An isoleucine on a helix of Haemophilus influenzae ribonuclease D lay at the centre of the site addressed by this nanobody. All structures and binding effects described here were computed, and none was measured.

Target, possibly a single domain of the enzyme: MIKECQNPPHFRVIADNAALLEVCNLAQQKSAVALDTEFMRVSTYFPKLGLIQLYDGERVSLIDPLAITDFSPFIALLANPKVLKSLTFL

Starting nanobody: QVQLVETGGGLVQAGGSLRLSCAASGSISDIDFLGWFRQAPGKEREFVATIRLGTGSLYYADSVKGRFTISRDNGKNMVYLQMHSLKPEDTAIYYCAAIDLNLRRGGPIKIYWGQGTQVTVSS

This is the structural model for those sequences.
Amino acid sequence: MIKECQNPPHFRVIADNAALLEVCNLAQQKSAVALDTEFMRVSTYFPKLGLIQLYDGERVSLIDPLAITDFSPFIALLANPKVLKSLTFL
Amino acid sequence: QVQLVETGGGLVQAGGSLRLSCAASGSISDIDFLGWFRQAPGKEREFVATIRLGTGSLYYADSVKGRFTISRDNGKNMVYLQMHSLKPEDTAIYYCAAIDLNLRRGGPIKIYWGQGTQVTVSS
């Protein structure tokens, strides 16, 4: 009846410092996250500017590095040795 | 590859000052952040301060705001951490770090670490 592949993926675009803080704080509670930079194509017009994709096991967050002026929570996540950072290529 | 070399660590009394330097070399044009982390004995490595190279924006951990100043040499790939009002809890190995977000190429985020310099603050 309900098909899993027809549900839209749950993702959130992170485009301000407060949202980045929230996402990074939640991610630091996990044992592992997946991080990479991905290009999101919404049209043929878009340039090759990447978004940081963060998957914390529950949600996909697409971080816009041009919209963020305070990366300190993200840098703290990268430095936290209790959180394994896995490489993901799509 | 990026190589990072820290200097300027040492022993200082509480309330004192030190200036750390980091020389970055290699493939620097792709680096998005350059800055400092630290690791105290028995603790996890923590963020201290960084500069976003494309914008010049500065970021500080709350524990060091108002006491530490990060800066860079515009003519060289040097980053500095000026530390004032040092406390015993600032005792740590201080690491220079360079972060490549891979924004133009895509792919994995990379962090390059220096070997570290010891800062010891005696009470």
């Amino acid at each position: 009846m309900i098909k899993e592949c027809q549900n839209p993926p749950h993702f959130r675009v992170i485009a301000d410092n407060a949202a980045l803080l929230e996402v990074c704080n939640l991610a630091q509670q996990k044992s592992a996250v997946a991080l990479d930079t991905e290009f999101m194509r919404v049209s043929t017009y878009f340039p090759k500017l990447g978004l940081i994709q963060l998957y914390d096991g529950e949600r996909v967050s697409l971080i816009d590095p041009l919209a963020i002026t305070d990366f300190s929570p993200f840098i703290a996540l990268l430095a936290n040795p209790k959180v394994l950072k896995s490489l993901t290529f799509l | 590859q990026v190589q990072l070399v820290e200097t300027g660590g040492g022993l200082v009394q509480a309330g004192g000052s030190l200036r750390l330097s980091c020389a970055a070399s290699g493939s620097i044009s792709d680096i998005d952040f350059l800055g400092w982390f630290r690791q105290a004995p028995g603790k996890e490595r923590e963020f201290v301060a960084t500069i976003r190279l494309g914008t010049g924006s500065l970021y500080y951990a709350d524990s060091v705001k108002g006491r530490f100043t990060i800066s860079r040499d515009n003519g060289k790939n040097m980053v500095y951490l000026q530390m004032h009002s040092l406390k015993p809890e600032d005792t740590a190995i201080y690491y220079c770090a360079a972060i490549d977000l891979n924004l133009r190429r895509g792919g994995p985020i990379k962090i390059y670490w220096g070997q570290g310099t010891q800062v010891t603050v005696s009470s």

Residues were numbered sequentially along each chain, not by an antibody scheme. The central isoleucine, target I75, met binder F33, F37, F47 and T50. CDR2 bound the target loops around P65 and T69, while CDR3 reached the strands bearing T37 and I52. Each mutant was made from the reference, the best design so far, and compared with it.

The first change, G107S, replaced a CDR3 glycine whose backbone hydrogen-bonded to that of target T37. The mutant was predicted to bind less avidly than the reference. It had no reliable pose, but glycine may have allowed a close approach or backbone turn that serine disfavoured.

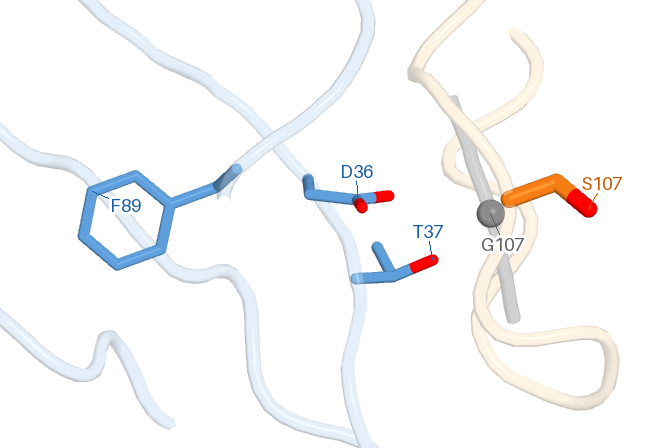
G107S beside target D36, T37 and F89, with the old side chain gray, the new one orange and target residues blue. The close-ups each come from a single predicted structure, whose polar contacts are dashed; the discussion ignores those that don't recur across predictions.

F33Y added a hydroxyl to the CDR1 ring that rested on target F71 and I75. Modelled engagement faded, and the binding mode became uncertain. This nonpolar patch may have offered the hydroxyl neither room nor a partner.

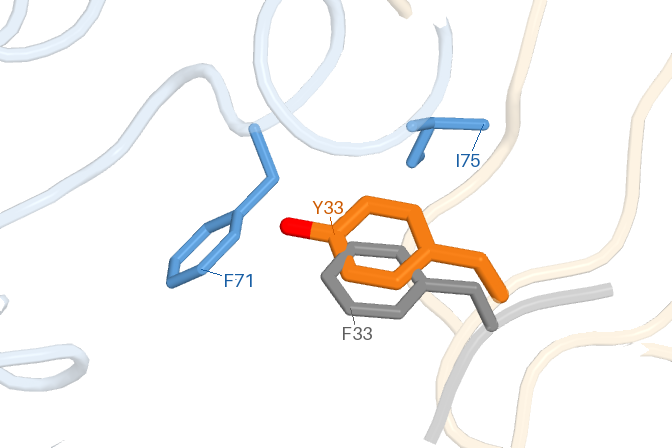
F33Y with target F71 and I75.

I111Y put an aromatic ring in place of a CDR3 isoleucine lying against target L78. Its predicted effect was to reduce binding. No dependable pose emerged, and tyrosine was perhaps too bulky there.

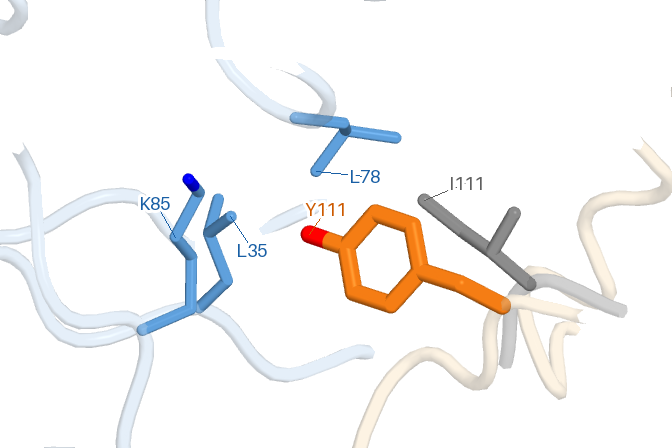
I111Y near target L35, L78 and K85.

Y59N shortened a CDR2 residue that hydrogen-bonded to the backbone of target T69 and touched T69, D70 and S72. This mutant was expected to bind more avidly and became the reference. N59 kept the hydrogen bond and the D70 contact. Binder S57 now also bonded to the T69 backbone, while binder I109 and W113 reached target L78 and A79, respectively. Binder E44 left target P81, and binder F47 left target I75. The smaller side chain probably let the nanobody settle differently.

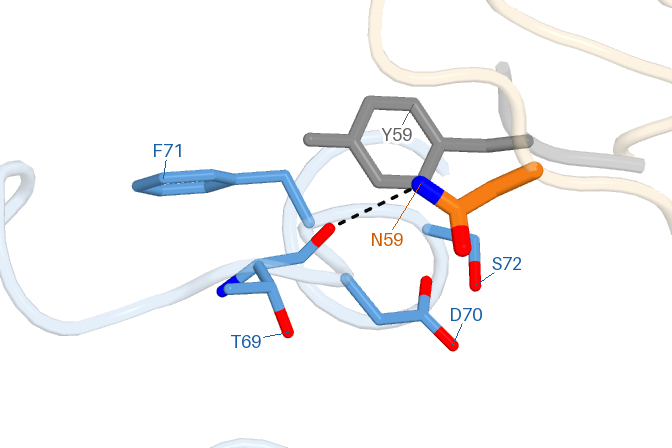
Y59N against target T69, D70, F71 and S72.

F33W enlarged the binder ring facing target F71 and I75. Predicted engagement fell sharply, and the complex could not be placed with confidence. Together with F33Y, this suggested little room for anything larger than phenylalanine.

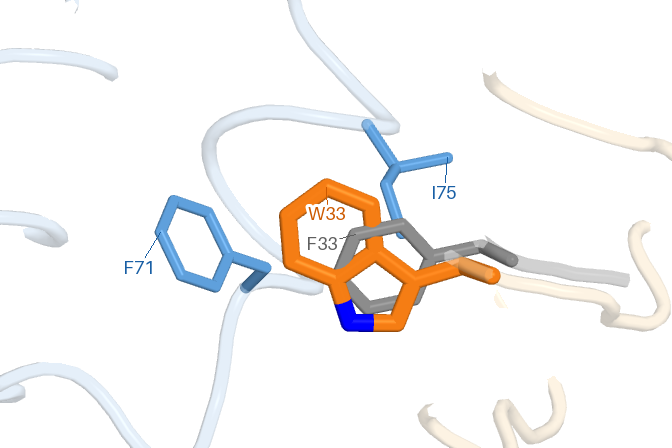
F33W with target F71 and I75.

S57D introduced a negative charge at the CDR2 serine bonded to the backbone of target T69. The change boosted computed binding and was carried forward. D57 lay against T69 without that hydrogen bond, so the contacts did not explain the gain.

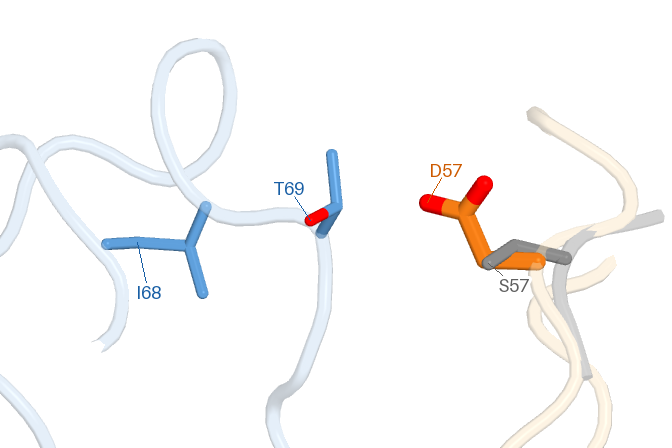
S57D beside target I68 and T69.

R52L removed the CDR2 arginine that hydrogen-bonded to the backbones of target P65 and I68 and touched F71. The mutant was predicted to bind far less avidly, with no trustworthy pose. A leucine side chain cannot donate hydrogen bonds to backbone carbonyls, which likely accounted for the loss.

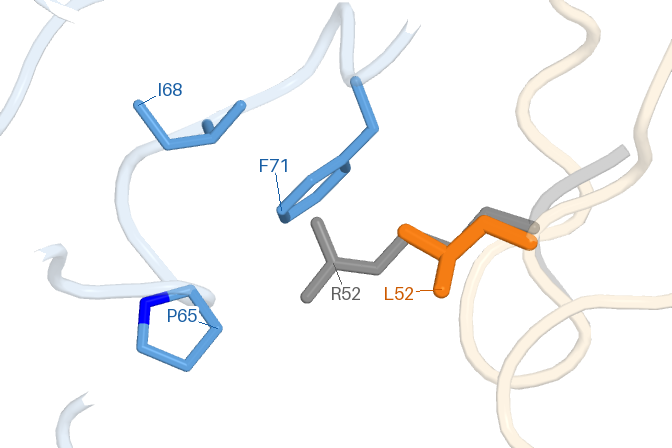
R52L near target P65, I68 and F71.

N102G deleted a CDR3 side chain that only grazed target T37. Modelled engagement remained about steady, and the change was not retained. G102 brushed target T37 and F39. Binder L101 gained target F71 and F74, and binder I111 gained A79, but binder I109 lost target I52. The asparagine appeared dispensable.

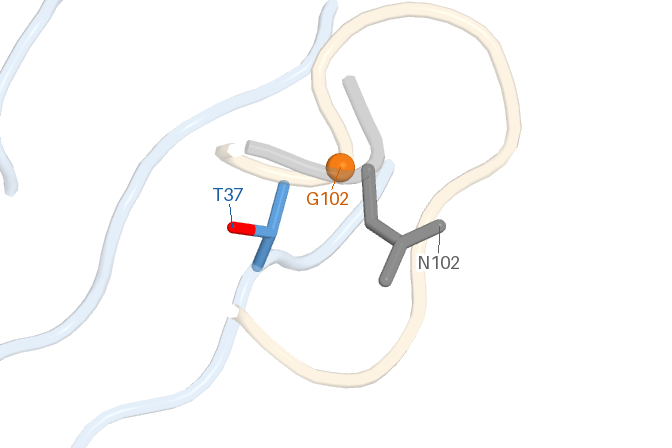
N102G next to target T37.

The next mutant combined F33Y, L103S, R104W and I111F. In the reference, F33 contacted target F71 and I75, L103 met P65, R104 skimmed F39, and I111 lightly touched L78 and A79. Together the changes greatly reduced predicted binding and left the pose unresolved. F33Y had been unfavourable alone on the starting design, but the loss could not be apportioned.

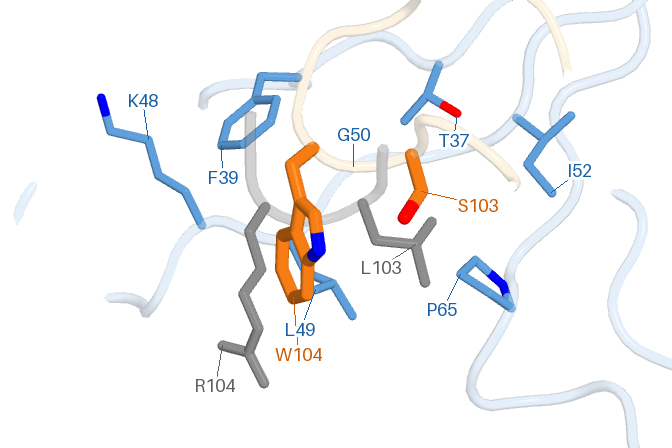
L103S and R104W laid onto the earlier design's pose, near target T37, F39, I52 and P65.

G54S added a small polar side chain at a CDR2 position without persistent target contact. The mutant was expected to bind about as well as the reference, which stayed in place. S54 also stood clear of the target, consistent with the neutral result.

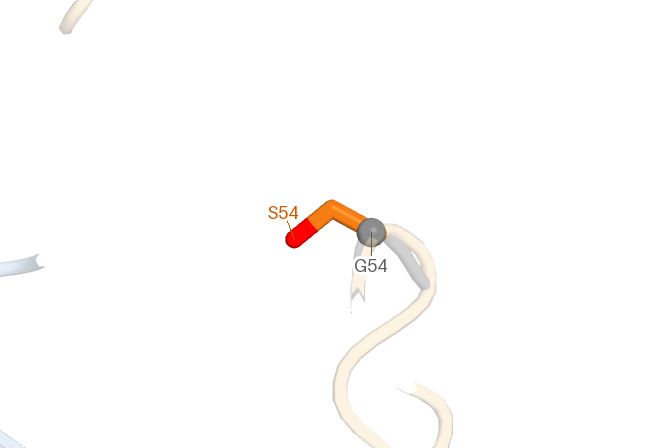
G54S, with no target residue close enough to be drawn.

I99Y replaced a CDR3 isoleucine resting on target I75. Computed engagement held roughly steady, and the change was set aside. Y99 hydrogen-bonded to the I75 backbone and touched both I75 and L78. Binder F47 regained target I75 as binder T50 lost it, and binder L103 reached target I52 as binder L101 and I109 left it. These gains and losses may have cancelled.

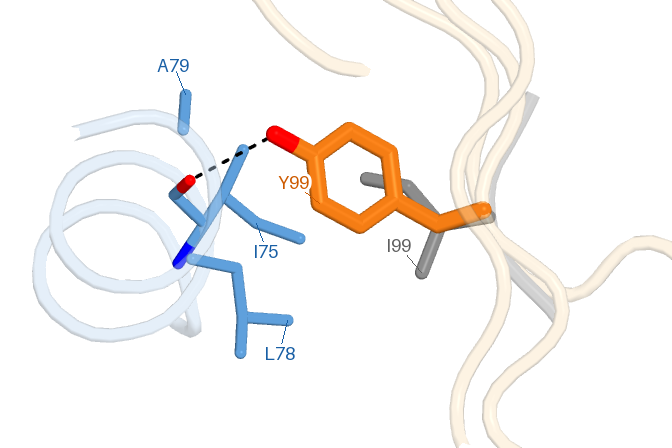
I99Y with target I75, L78 and A79.

R52I placed a branched hydrocarbon where the binder's arginine bonded to target P65 and I68 and met F71. The change cut predicted binding severely and yielded no credible pose. As with leucine, nonpolar bulk apparently could not substitute for the arginine's reach and hydrogen bonds.

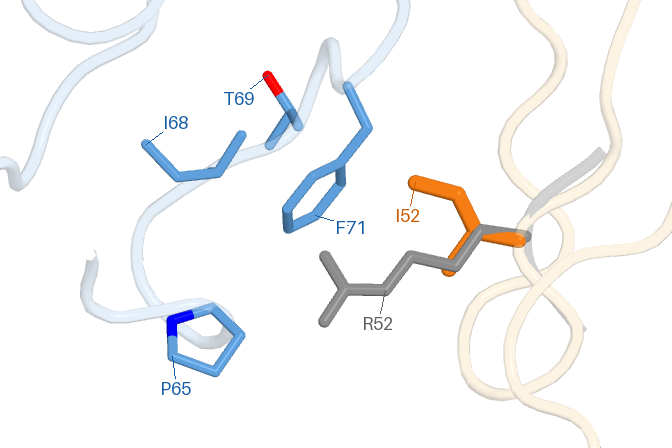
R52I near target P65, I68, T69 and F71.

I111T made smaller and more polar a CDR3 residue that lightly touched target L78 and A79. The mutant was predicted to bind less avidly than the reference. T111 grazed only L78, and binder I99 gained target L78 while binder I109 lost target I52. Given the tyrosine result, this position seemed to suit a medium-sized, nonpolar side chain.

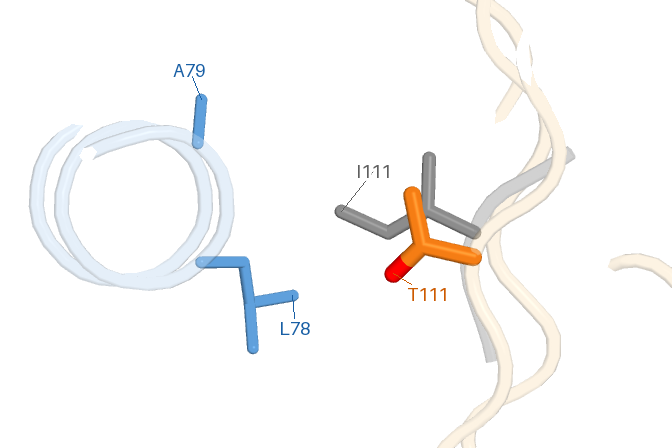
I111T beside target L78 and A79.

T50K, D57P, I99V and I109W were introduced together. Binder T50 and I99 had contacted target I75, D57 had met T69, and I109 had nestled among L35, I52, F74 and L78. Modelled engagement dropped steeply, and no pose was convincing. A charge beside target I75, a constrained CDR2 backbone or an oversized ring at binder position 109 could each have contributed.

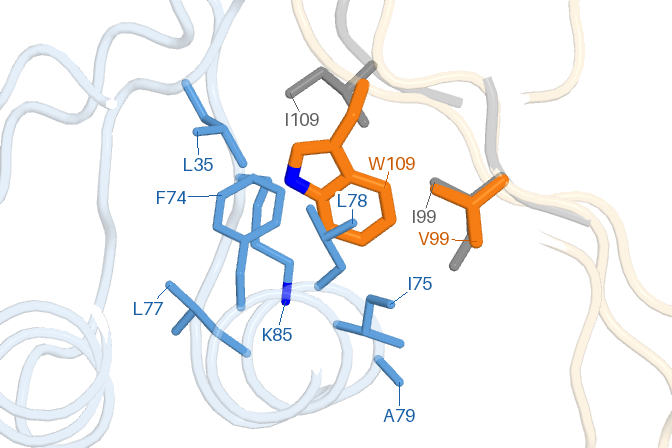
I109W and I99V laid onto the earlier design's pose, near target L35, F74, I75 and L78.

Another mutant carried N59K, L101H, N102T and L103Q. Binder N59 had bonded to target T69 and touched D70, while L101 had bonded through its backbone to T37 and lain against target I52. N102 had grazed T37, and L103 had met P65. The set markedly reduced predicted binding and left the orientation in doubt. Polar replacements for the leucines may have weakened hydrophobic packing, although no change was isolated.

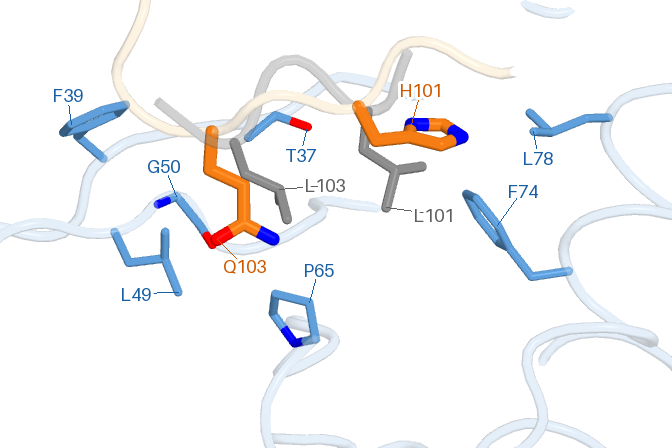
L103Q and L101H laid onto the earlier design's pose, near target T37, F39, P65 and F74.

G54S and N102G were then combined with L58I and I109L. Binder G54 and L58 had no lasting target contact, N102 grazed T37, and I109 touched target L35, I52, F74 and L78. The mutant was expected to bind more avidly and became the reference. S54 and I58 stayed off the target, G102 brushed T37 and F39, and L109 exchanged target I52 for D36. Binder L101 gained target F71 and F74, and binder L103 gained target I52, while binder T50 lost I75. CDR3 may have fitted the hydrophobic surface better. G54S and N102G had each been neutral alone, but no single change could be credited.

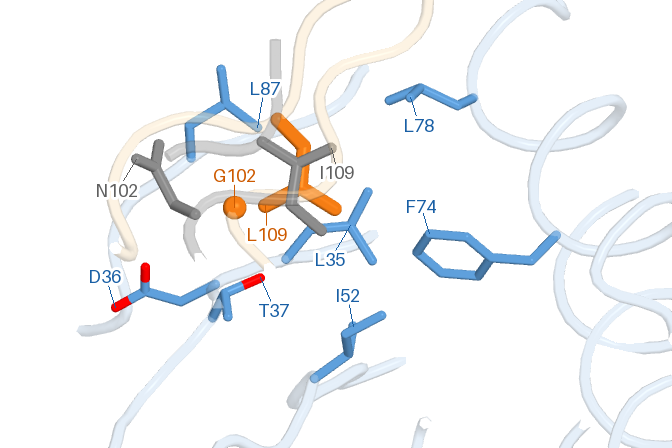
I109L and N102G with target L35, D36, T37, I52, F74 and L78.

N59S, I99F, L103Y and R105N were applied to this reference. Binder N59 had bonded to the target T69 backbone and touched D70, I99 had met I75, L103 had contacted target I52 and P65, and R105 had skimmed F39. Predicted engagement faded, and the set was not retained. S59 bonded to D70 instead, F99 added L78, Y103 kept the leucine's partners, and N105 grazed target R41. The backbone bond to target T37 passed from binder L101 to G107, and binder L109 lost target L35 and D36. A shifted CDR3 or the lost T69 bond may have outweighed the added packing.

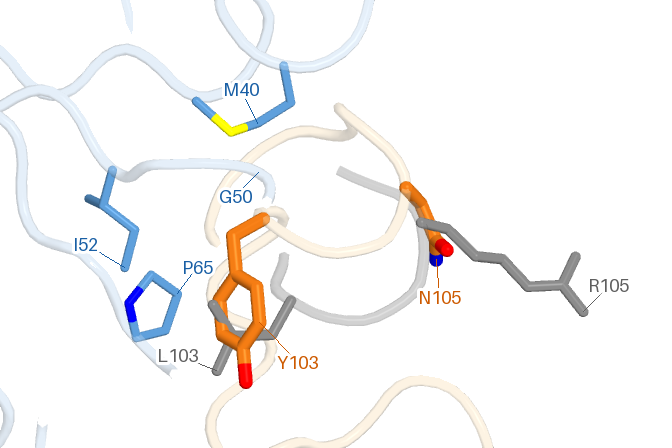
L103Y and R105N near target M40, G50, I52 and P65.

The best design overall carried G54S, S57D, L58I, Y59N, N102G and I109L. It had a confidently modelled interface and was predicted to bind far better than the starting nanobody.

Final nanobody: QVQLVETGGGLVQAGGSLRLSCAASGSISDIDFLGWFRQAPGKEREFVATIRLSTGDINYADSVKGRFTISRDNGKNMVYLQMHSLKPEDTAIYYCAAIDLGLRRGGPLKIYWGQGTQVTVSS

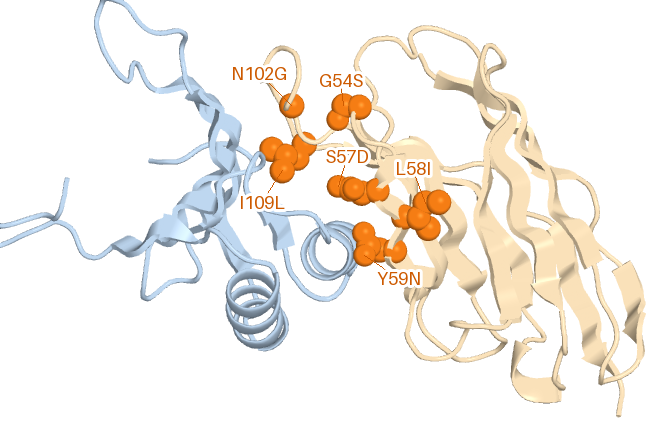
The final complex, with the target pale blue, the binder pale orange and side chains that differ from the start as orange spheres.

Overall, the predictions favoured nonpolar cover of the target helix and adjoining strands. Binder F33 served target F71 and I75, supported by framework F37 and W113 around A79. Medium-sized aliphatic residues at binder positions 99, 101, 103, 109 and 111 covered target L35, I52, P65, F74, I75 and L78, although position 99 also tolerated tyrosine. The target's exposed backbone called for polar partners: binder R52 for P65 and I68, N59 for T69, and the CDR3 backbone for T37. Aspartate was preferred to serine at binder position 57, and binder E44 formed a peripheral salt bridge with target K82. The predictions argued against larger rings at binder position 33, aliphatic replacements for R52, serine at 107, and tyrosine or threonine at 111.